User: The target is a bacterial Imm33-like domain-containing protein: MQNAARTLPNARQKQTCDKYQLPQHPPEDMVAIALDTLQSSPIYGTRIALPENGTISWFIHCGEHSSESGFYQALHTCHLEDTLPEVVPYLFLPEGTKFIIDRAGYEDVWTDETE

The starting antibody Fv is: VH: EVQLVESGGGLVQPGGSLRLSCAASGFTLGWDNMNWVRQAPGKGLEWVGEINFKPNDGTTHYAESVKGRFTISRDDSKNSLYLQMNSLKTEDTAVYYCARLNFLSVYGSEEEMYKSPWGQGTTVTVSS VL: DIVMTQTPLSLSVTPGQPASISCKSSQSFPNIIGLTSLNWVLQKPGQSPQRLIYEASNRASGVPDRFSGSGSGTDFTLKISRVEAEDVGVYYCMQSYKGVTFGQGTKLEIK

Modelled complex:
Amino acid sequence: MQNAARTLPNARQKQTCDKYQLPQHPPEDMVAIALDTLQSSPIYGTRIALPENGTISWFIHCGEHSSESGFYQALHTCHLEDTLPEVVPYLFLPEGTKFIIDRAGYEDVWTDETE
Amino acid sequence: EVQLVESGGGLVQPGGSLRLSCAASGFTLGWDNMNWVRQAPGKGLEWVGEINFKPNDGTTHYAESVKGRFTISRDDSKNSLYLQMNSLKTEDTAVYYCARLNFLSVYGSEEEMYKSPWGQGTTVTVSS
Amino acid sequence: DIVMTQTPLSLSVTPGQPASISCKSSQSFPNIIGLTSLNWVLQKPGQSPQRLIYEASNRASGVPDRFSGSGSGTDFTLKISRVEAEDVGVYYCMQSYKGVTFGQGTKLEIK
């Protein structure tokens, strides 16, 4: 059973949203992640604005991006704790957010274009 | 309901050109990877090429047999996919399908994310 | 390119009997947290193809439970526990890990 706690941010997720003065937006049940890239750096995340009835907004890869059709795979969001825990604090950032982080403390978070 | 409808097939001479269309309804094309697949008479399915969804910049890829001769494009305002075929050969004779083949989709629950609709196909005949 | 090889290319099966189709890939598919980009597709006579199995072992919506998929790495199998008349057609394995590639197809006939 999926529990309701996934709709509430943990302390680190709250802190990330507060740091950038952005609203909290729960992640969907699934993310798109380039699983073959997990050993590379930096770590990139993009949260798209979902169209009506969309169910995957987060796109995550590490290192070099590829446009091959199998580059991204679907992963249950709850598996990120074991798979790529570094991104977990960023999952409540709203649609339109991008981040670049590494495993040594680098962090860059922004939204596209205007306000 | 999701639907894909191909059109534009016909008879063309070797060396000619033809443009196929695929109209989508029930979803927005730009948020799914889209594919063209063909089937020559009496033969199996052959992937022709793809156009990636918007998060992957709409980049296209092609089978070696068509690379340099075929171009896939998408018109978001018409929710339509196109296959421009140039320098046609008799070997290009086939039924052409547009299809959602990749399991990753912006549009679904887990079950719908793996849904894979195909159109009805449009026939291209390349003959003297 | 990843090559998908199916065996057999043709099956003739008495109704009620099982059937098994093998698919081998030229490259191993990563199996990260049980995700494998291997699919089975059925094309019934006179129809467009339809997906039966995704991620090697998951049945698509509406597919009867007599269909099952298994395998990992380079070796995959589709099984039909009791073949019925409506199961006739051509079965393809399809990889979607790097581009898209189909196997040659396996024609299933009754008797």

Where do they meet?

Advisor: The heavy chain (HC) covers target Ile48, Pro51, Phe59 and the loop around Ser67, while the light chain (LC) reaches target Leu35, Asp36 and Leu75. Binder residues carry HC or LC, numbered sequentially along each chain; unprefixed residues are the target's. All structures and outcomes are computed predictions, with nothing measured in a lab. Each mutant is compared with the template, the best design so far.

User: After HC S105L and HC E110Q, how well does it bind?

Advisor: In CDR-H3, HC Ser105 grazes Ile56, while HC Glu110 lies against Met30 and hydrogen-bonds to His76. The mutant is predicted to bind less well. Its pose is too uncertain to show why.

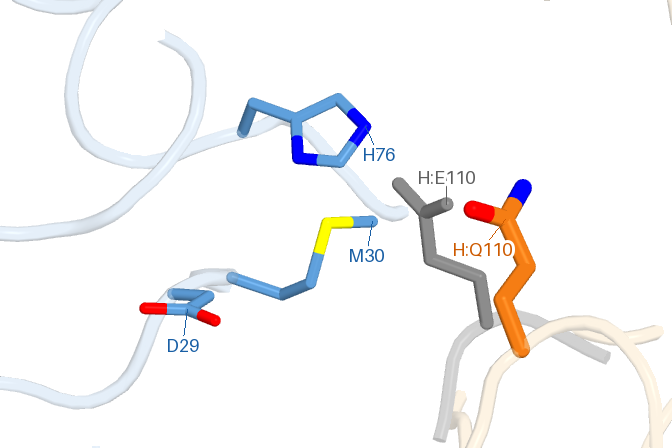
HC E110Q near target Asp29, Met30 and His76, with the old side chain gray, the new orange and target residues blue. Each close-up shows one of several predicted models, with close polar atoms joined by dashes; the discussion ignores those that don't recur across predictions.

User: Do HC V106S and HC E110Y make it stickier?

Advisor: HC Val106 touches Ile48 and Pro51 and pairs backbones with Thr55; HC Glu110 bonds to His76. The prediction is less sticky. No reliable pose emerges, though serine may sacrifice nonpolar packing.

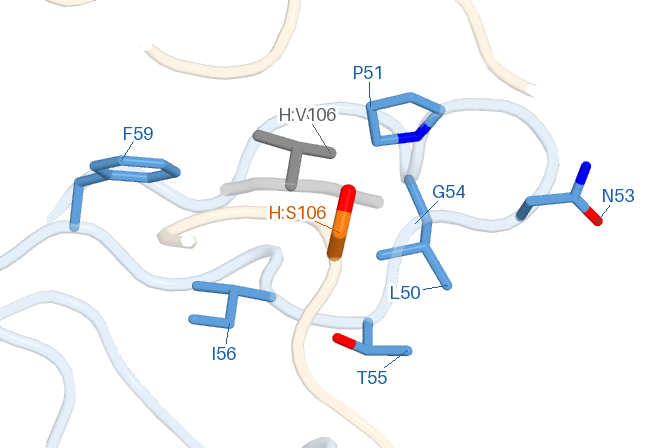
HC V106S near target Pro51, Thr55 and Ile56.

User: Is HC F103N with LC I33Y worth synthesizing, judging by predicted binding?

Advisor: HC Phe103 has no steady contact; LC Ile33, in CDR-L1, meets Leu75, His79 and Thr83. Predicted binding improves, so it is likely worth it, and becomes the template. HC Asn103 also lacks a steady partner, and LC Tyr33 keeps Leu75 and His79. HC Val106 gains Phe59 and a backbone bond with Ile56, so CDR-H3 may settle better, though neither replacement is isolated.

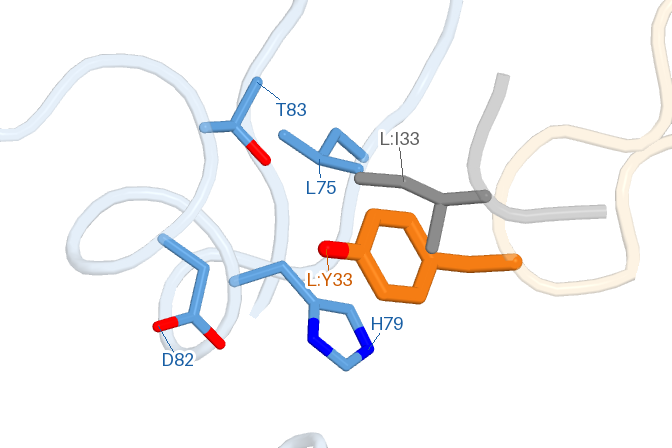
LC I33Y near target Leu75, His79 and Thr83.

User: Would HC N52I with LC L35K be a stronger or weaker candidate?

Advisor: HC Asn52, in CDR-H2, bonds to Ser67's backbone; LC Leu35 brushes Ala74 and Leu75. Stronger, the prediction suggests, so both carry forward. HC Ile52 rests on Ser69, while LC Lys35 meets target Leu35 and Gln73 and bonds to Ala74's backbone. Lysine's reach and hydrogen-bonding tip may help, as may isoleucine's packing.

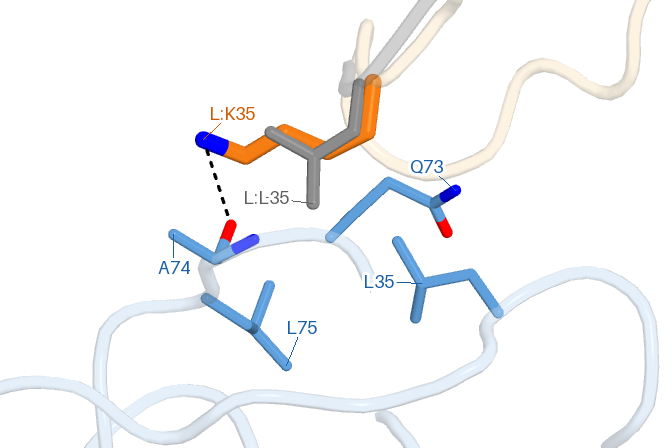
LC L35K near target Leu35, Gln73 and Ala74, with the old binder overlaid on the new pose.

User: Do HC W31K and LC S96I make a better or worse binder?

Advisor: HC Trp31, in CDR-H1, covers Ile48 and Pro51; LC Ser96, in CDR-L3, bonds through its backbone to Ser69. A far worse binder is predicted. Both new residues only skim the target, suggesting that the lost ring packing, the lost bond or both matter.

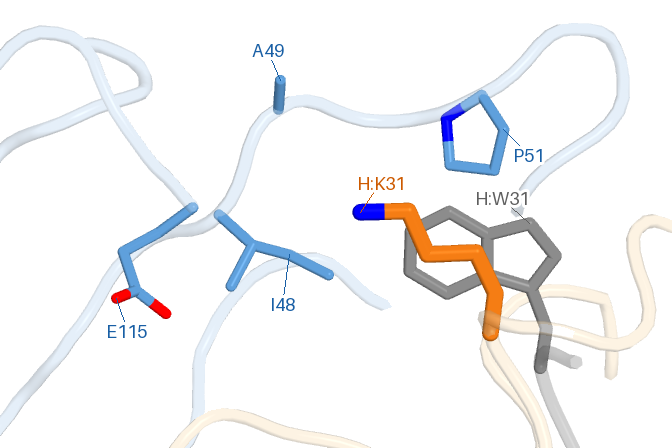
HC W31K near target Ile48, Ala49, Pro51 and Glu115.

User: How well does it bind after HC P55L and HC S109R?

Advisor: HC Pro55 sits against Ile48 and Phe59; HC Ser109 grazes Thr55. Weaker binding is expected. HC Leu55 keeps only Phe59, and HC Arg109 adds nothing. Proline's rigid ring may shape CDR-H2, since neighboring HC Asn56 also loses contacts.

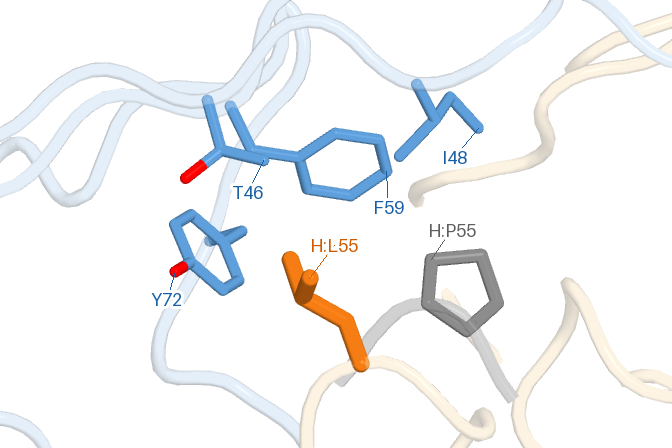
HC P55L near target Ile48, Phe59 and Tyr72.

User: Is it stickier with HC N102L and LC S96K?

Advisor: HC Asn102 lightly touches Ser69, to which the LC Ser96 backbone bonds. It is predicted to be far less sticky. HC Leu102 has no steady contact, and LC Lys96 loses the bond. Both mutants enlarging LC Ser96 fare badly, hinting at limited room, although each carries another replacement.

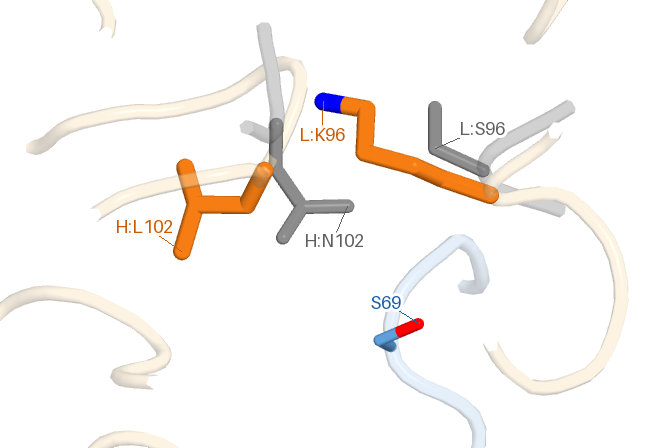
LC S96K and HC N102L near target Ser69.

User: Does HC N56Q with LC Y97Q merit synthesis?

Advisor: HC Asn56 bonds to His65 and Ser66's backbone and touches Tyr72; LC Tyr97 bonds to Asp36 and pairs backbones with Gly70. Likely yes: predicted binding improves, making this the template. HC Gln56 adds a bond to Glu68's backbone. LC Gln97 gives up Asp36 but adds bonds to Ser69 and Gly70. Flexible amides plausibly suit this loop's exposed backbone.

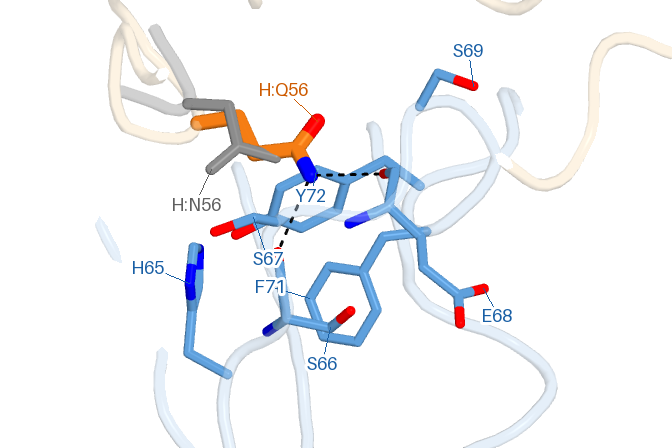
HC N56Q near target His65, Ser66, Glu68 and Tyr72.

User: Is HC N103L with LC G99D a stronger or weaker candidate?

Advisor: HC Asn103 has no stable partner; LC Gly99 bonds through its backbone to Ser69. Neither; it seems equivalent, and the template stays. HC Leu103 remains unengaged and LC Asp99 keeps the bond, which may explain the tolerance.

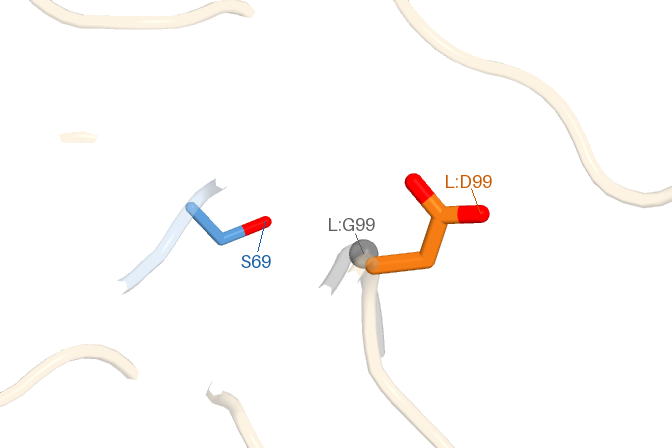
LC G99D near target Ser69.

User: Is the binder better or worse with HC G108N and LC K35I?

Advisor: The HC Gly108 backbone bonds to Thr55; LC Lys35 lies against Gln73. Predicted binding stays comparable, so neither is kept. HC Asn108 trades its bond for packing against Ile56, while LC Ile35 only brushes Gln73 and Ala74. Gains and losses may cancel.

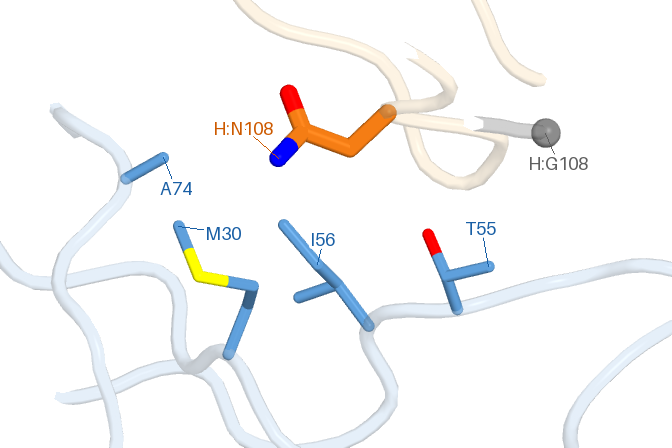
HC G108N near target Thr55 and Ile56, with the old binder overlaid on the new pose.

User: After HC N33M and HC T59P, how does it bind?

Advisor: HC Asn33 just reaches Ser69, and HC Thr59 grazes Ser67. Less well, by prediction. HC Met33 presses against Ser69, but HC Asp57 loses Ser67 and HC Pro55 loses Ile48. The new proline may distort CDR-H2.

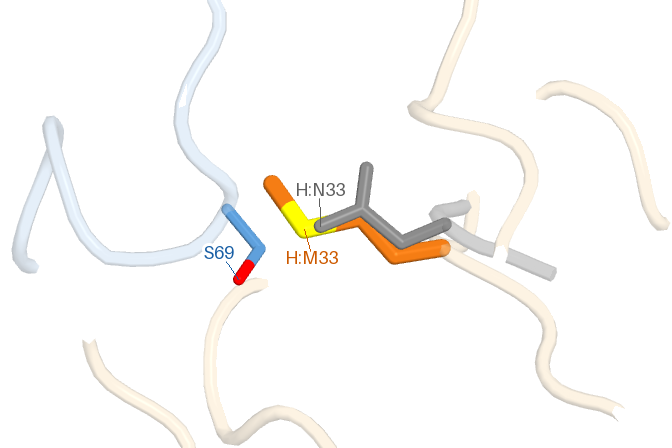
HC N33M near target Ser69.

User: Do HC D57S and HC Y107W make it stickier?

Advisor: HC Asp57 touches His65 and bonds to Ser67; HC Tyr107 rests on Pro51 and Asn53. It is modelled as about equally sticky, and the template stands. HC Ser57 still touches Ser67, and HC Trp107 keeps Asn53. A bond from framework HC His61 to Ser67 may offset the losses.

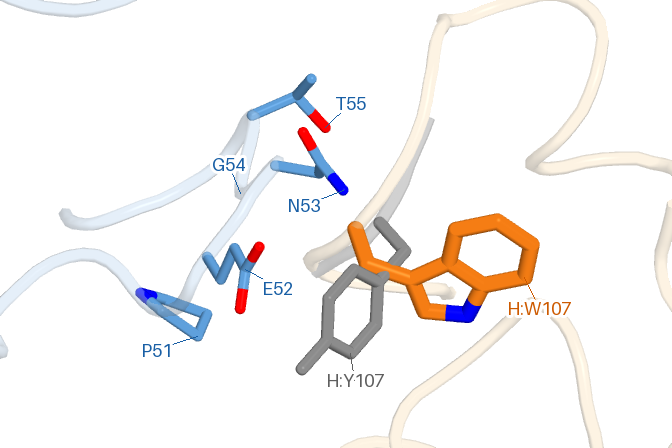
HC Y107W near target Pro51 and Asn53.

User: Is HC I52Y with LC Q97K worth making?

Advisor: HC Ile52 contacts Ser69; LC Gln97 bonds to Ser69 and Gly70. No, predicted binding is far worse. HC Tyr52 bonds to the target loop's backbone and LC Lys97 forms salt bridges with Asp36 and Glu68, yet HC Gln56 loses Ser66 and HC Asp57 loses Ser67. The attractive new contacts don't explain the drop; crowding is one possibility.

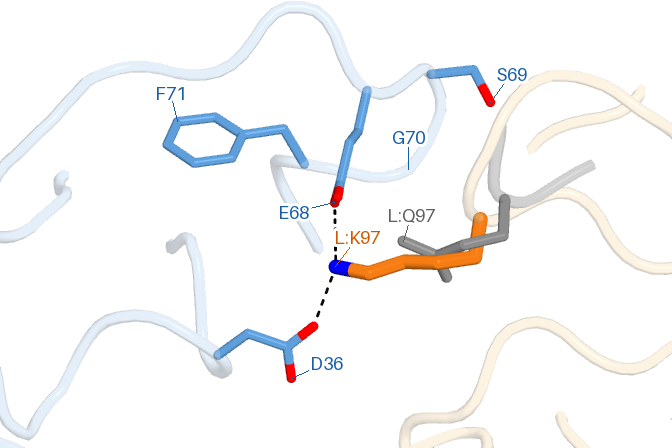
LC Q97K near target Asp36, Glu68, Ser69 and Gly70.

User: Would HC S105D with LC G99Y be stronger or weaker?

Advisor: HC Ser105 skims Ile56; the LC Gly99 backbone bonds to Ser69. Much weaker, according to the prediction. HC Asp105 grazes Ala74 and LC Tyr99 keeps the bond, so the contacts leave this unexplained.

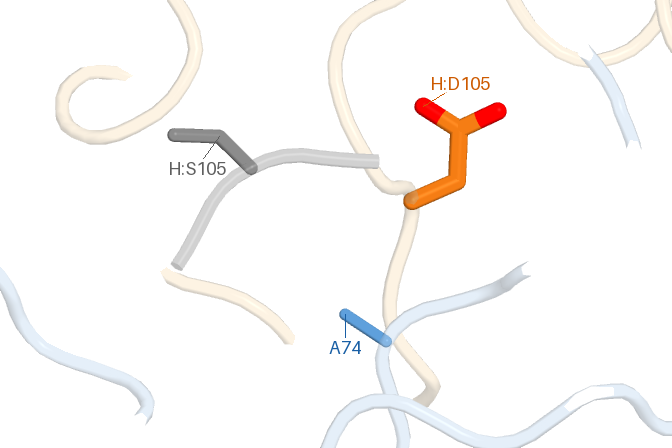
HC S105D near target Ala74, with the old binder overlaid on the new pose.

User: Do HC W31S and HC F53R give a better or worse binder?

Advisor: HC Trp31 lies over Ile48 and Pro51, and HC Phe53 against Phe59. Expect a far worse one. HC Ser31 scarcely reaches Pro51, while HC Arg53 still meets Phe59. Both mutants lacking the tryptophan drop sharply, suggesting this nonpolar patch favors a broad ring, though arginine's charge may also cost.

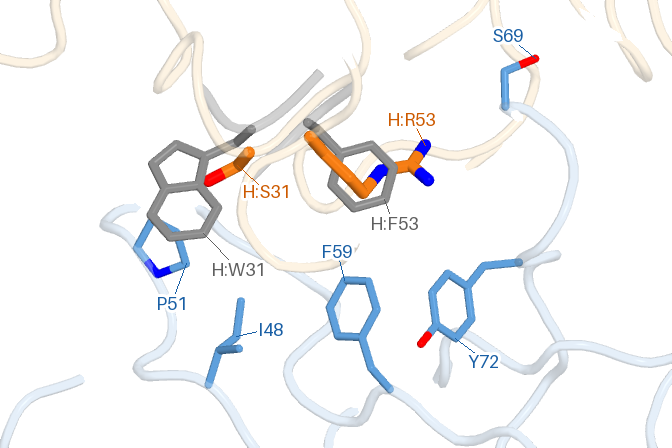
HC F53R and HC W31S near target Ile48, Pro51 and Phe59.

User: After HC G108Y and LC Y33M, how well does it bind?

Advisor: HC Gly108 offers only its backbone bond to Thr55; LC Tyr33 touches Leu75 and bonds to Thr83. Predicted binding is better, and this becomes the template. HC Tyr108 keeps the bond and covers Met30, Ile56 and Ala74, while LC Met33 lies against target Leu35 and Leu75. Either or both may help by burying nonpolar surface.

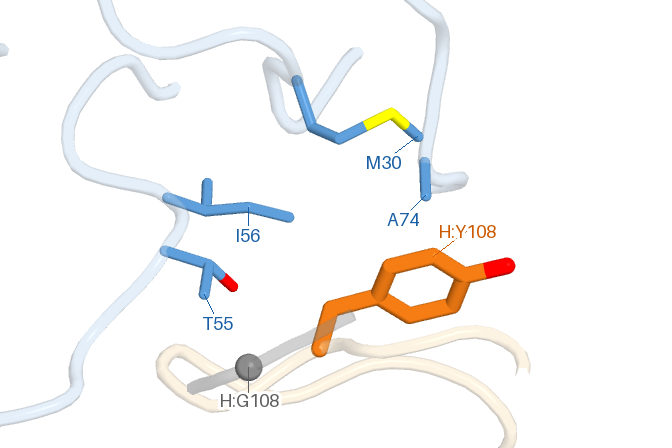
HC G108Y near target Met30, Thr55, Ile56 and Ala74, with the old binder overlaid on the new pose.

User: Which design is best overall?

Advisor: That template, predicted to bind far better than the start. It carries HC N52I, N56Q, F103N and G108Y, plus LC I33M, L35K and Y97Q: VH: EVQLVESGGGLVQPGGSLRLSCAASGFTLGWDNMNWVRQAPGKGLEWVGEIIFKPQDGTTHYAESVKGRFTISRDDSKNSLYLQMNSLKTEDTAVYYCARLNNLSVYYSEEEMYKSPWGQGTTVTVSS VL: DIVMTQTPLSLSVTPGQPASISCKSSQSFPNIMGKTSLNWVLQKPGQSPQRLIYEASNRASGVPDRFSGSGSGTDFTLKISRVEAEDVGVYYCMQSQKGVTFGQGTKLEIK

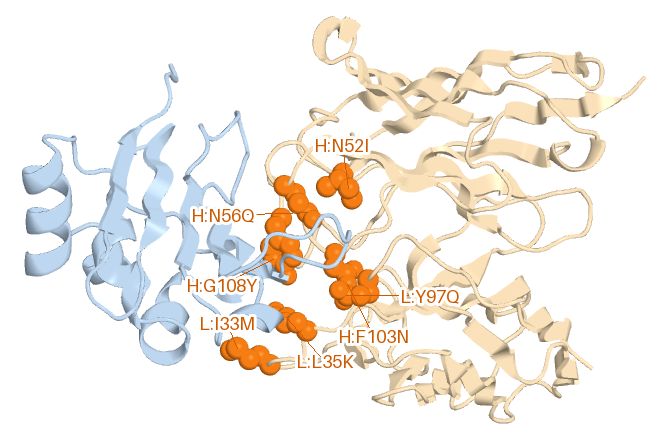
The final complex, with the target pale blue, the binder pale orange and side chains differing from the start as orange spheres.

User: What does this target want from a binder?

Advisor: The predictions favor aromatic or nonpolar side chains on its hydrophobic patches: HC Trp31, HC Phe53, HC Pro55 and HC Val106 around Ile48, Pro51 and Phe59; HC Leu104 and HC Tyr108 around Ala74; and LC Met33 against Leu35 and Leu75, with LC Lys35 reaching Ala74's backbone. Along the loop from His65 to Gly70, they favor neutral hydrogen-bonding partners at HC Gln56 and LC Gln97, beside HC Ile52 and a small LC Ser96.

They disfavor removing HC Trp31 or HC Pro55, enlarging LC Ser96, and combining HC Tyr52 with LC Lys97. Mutants replacing HC Ser105 or HC Glu110 also fare poorly, for unclear reasons. Because the replacements come in pairs, each single-position preference remains an inference.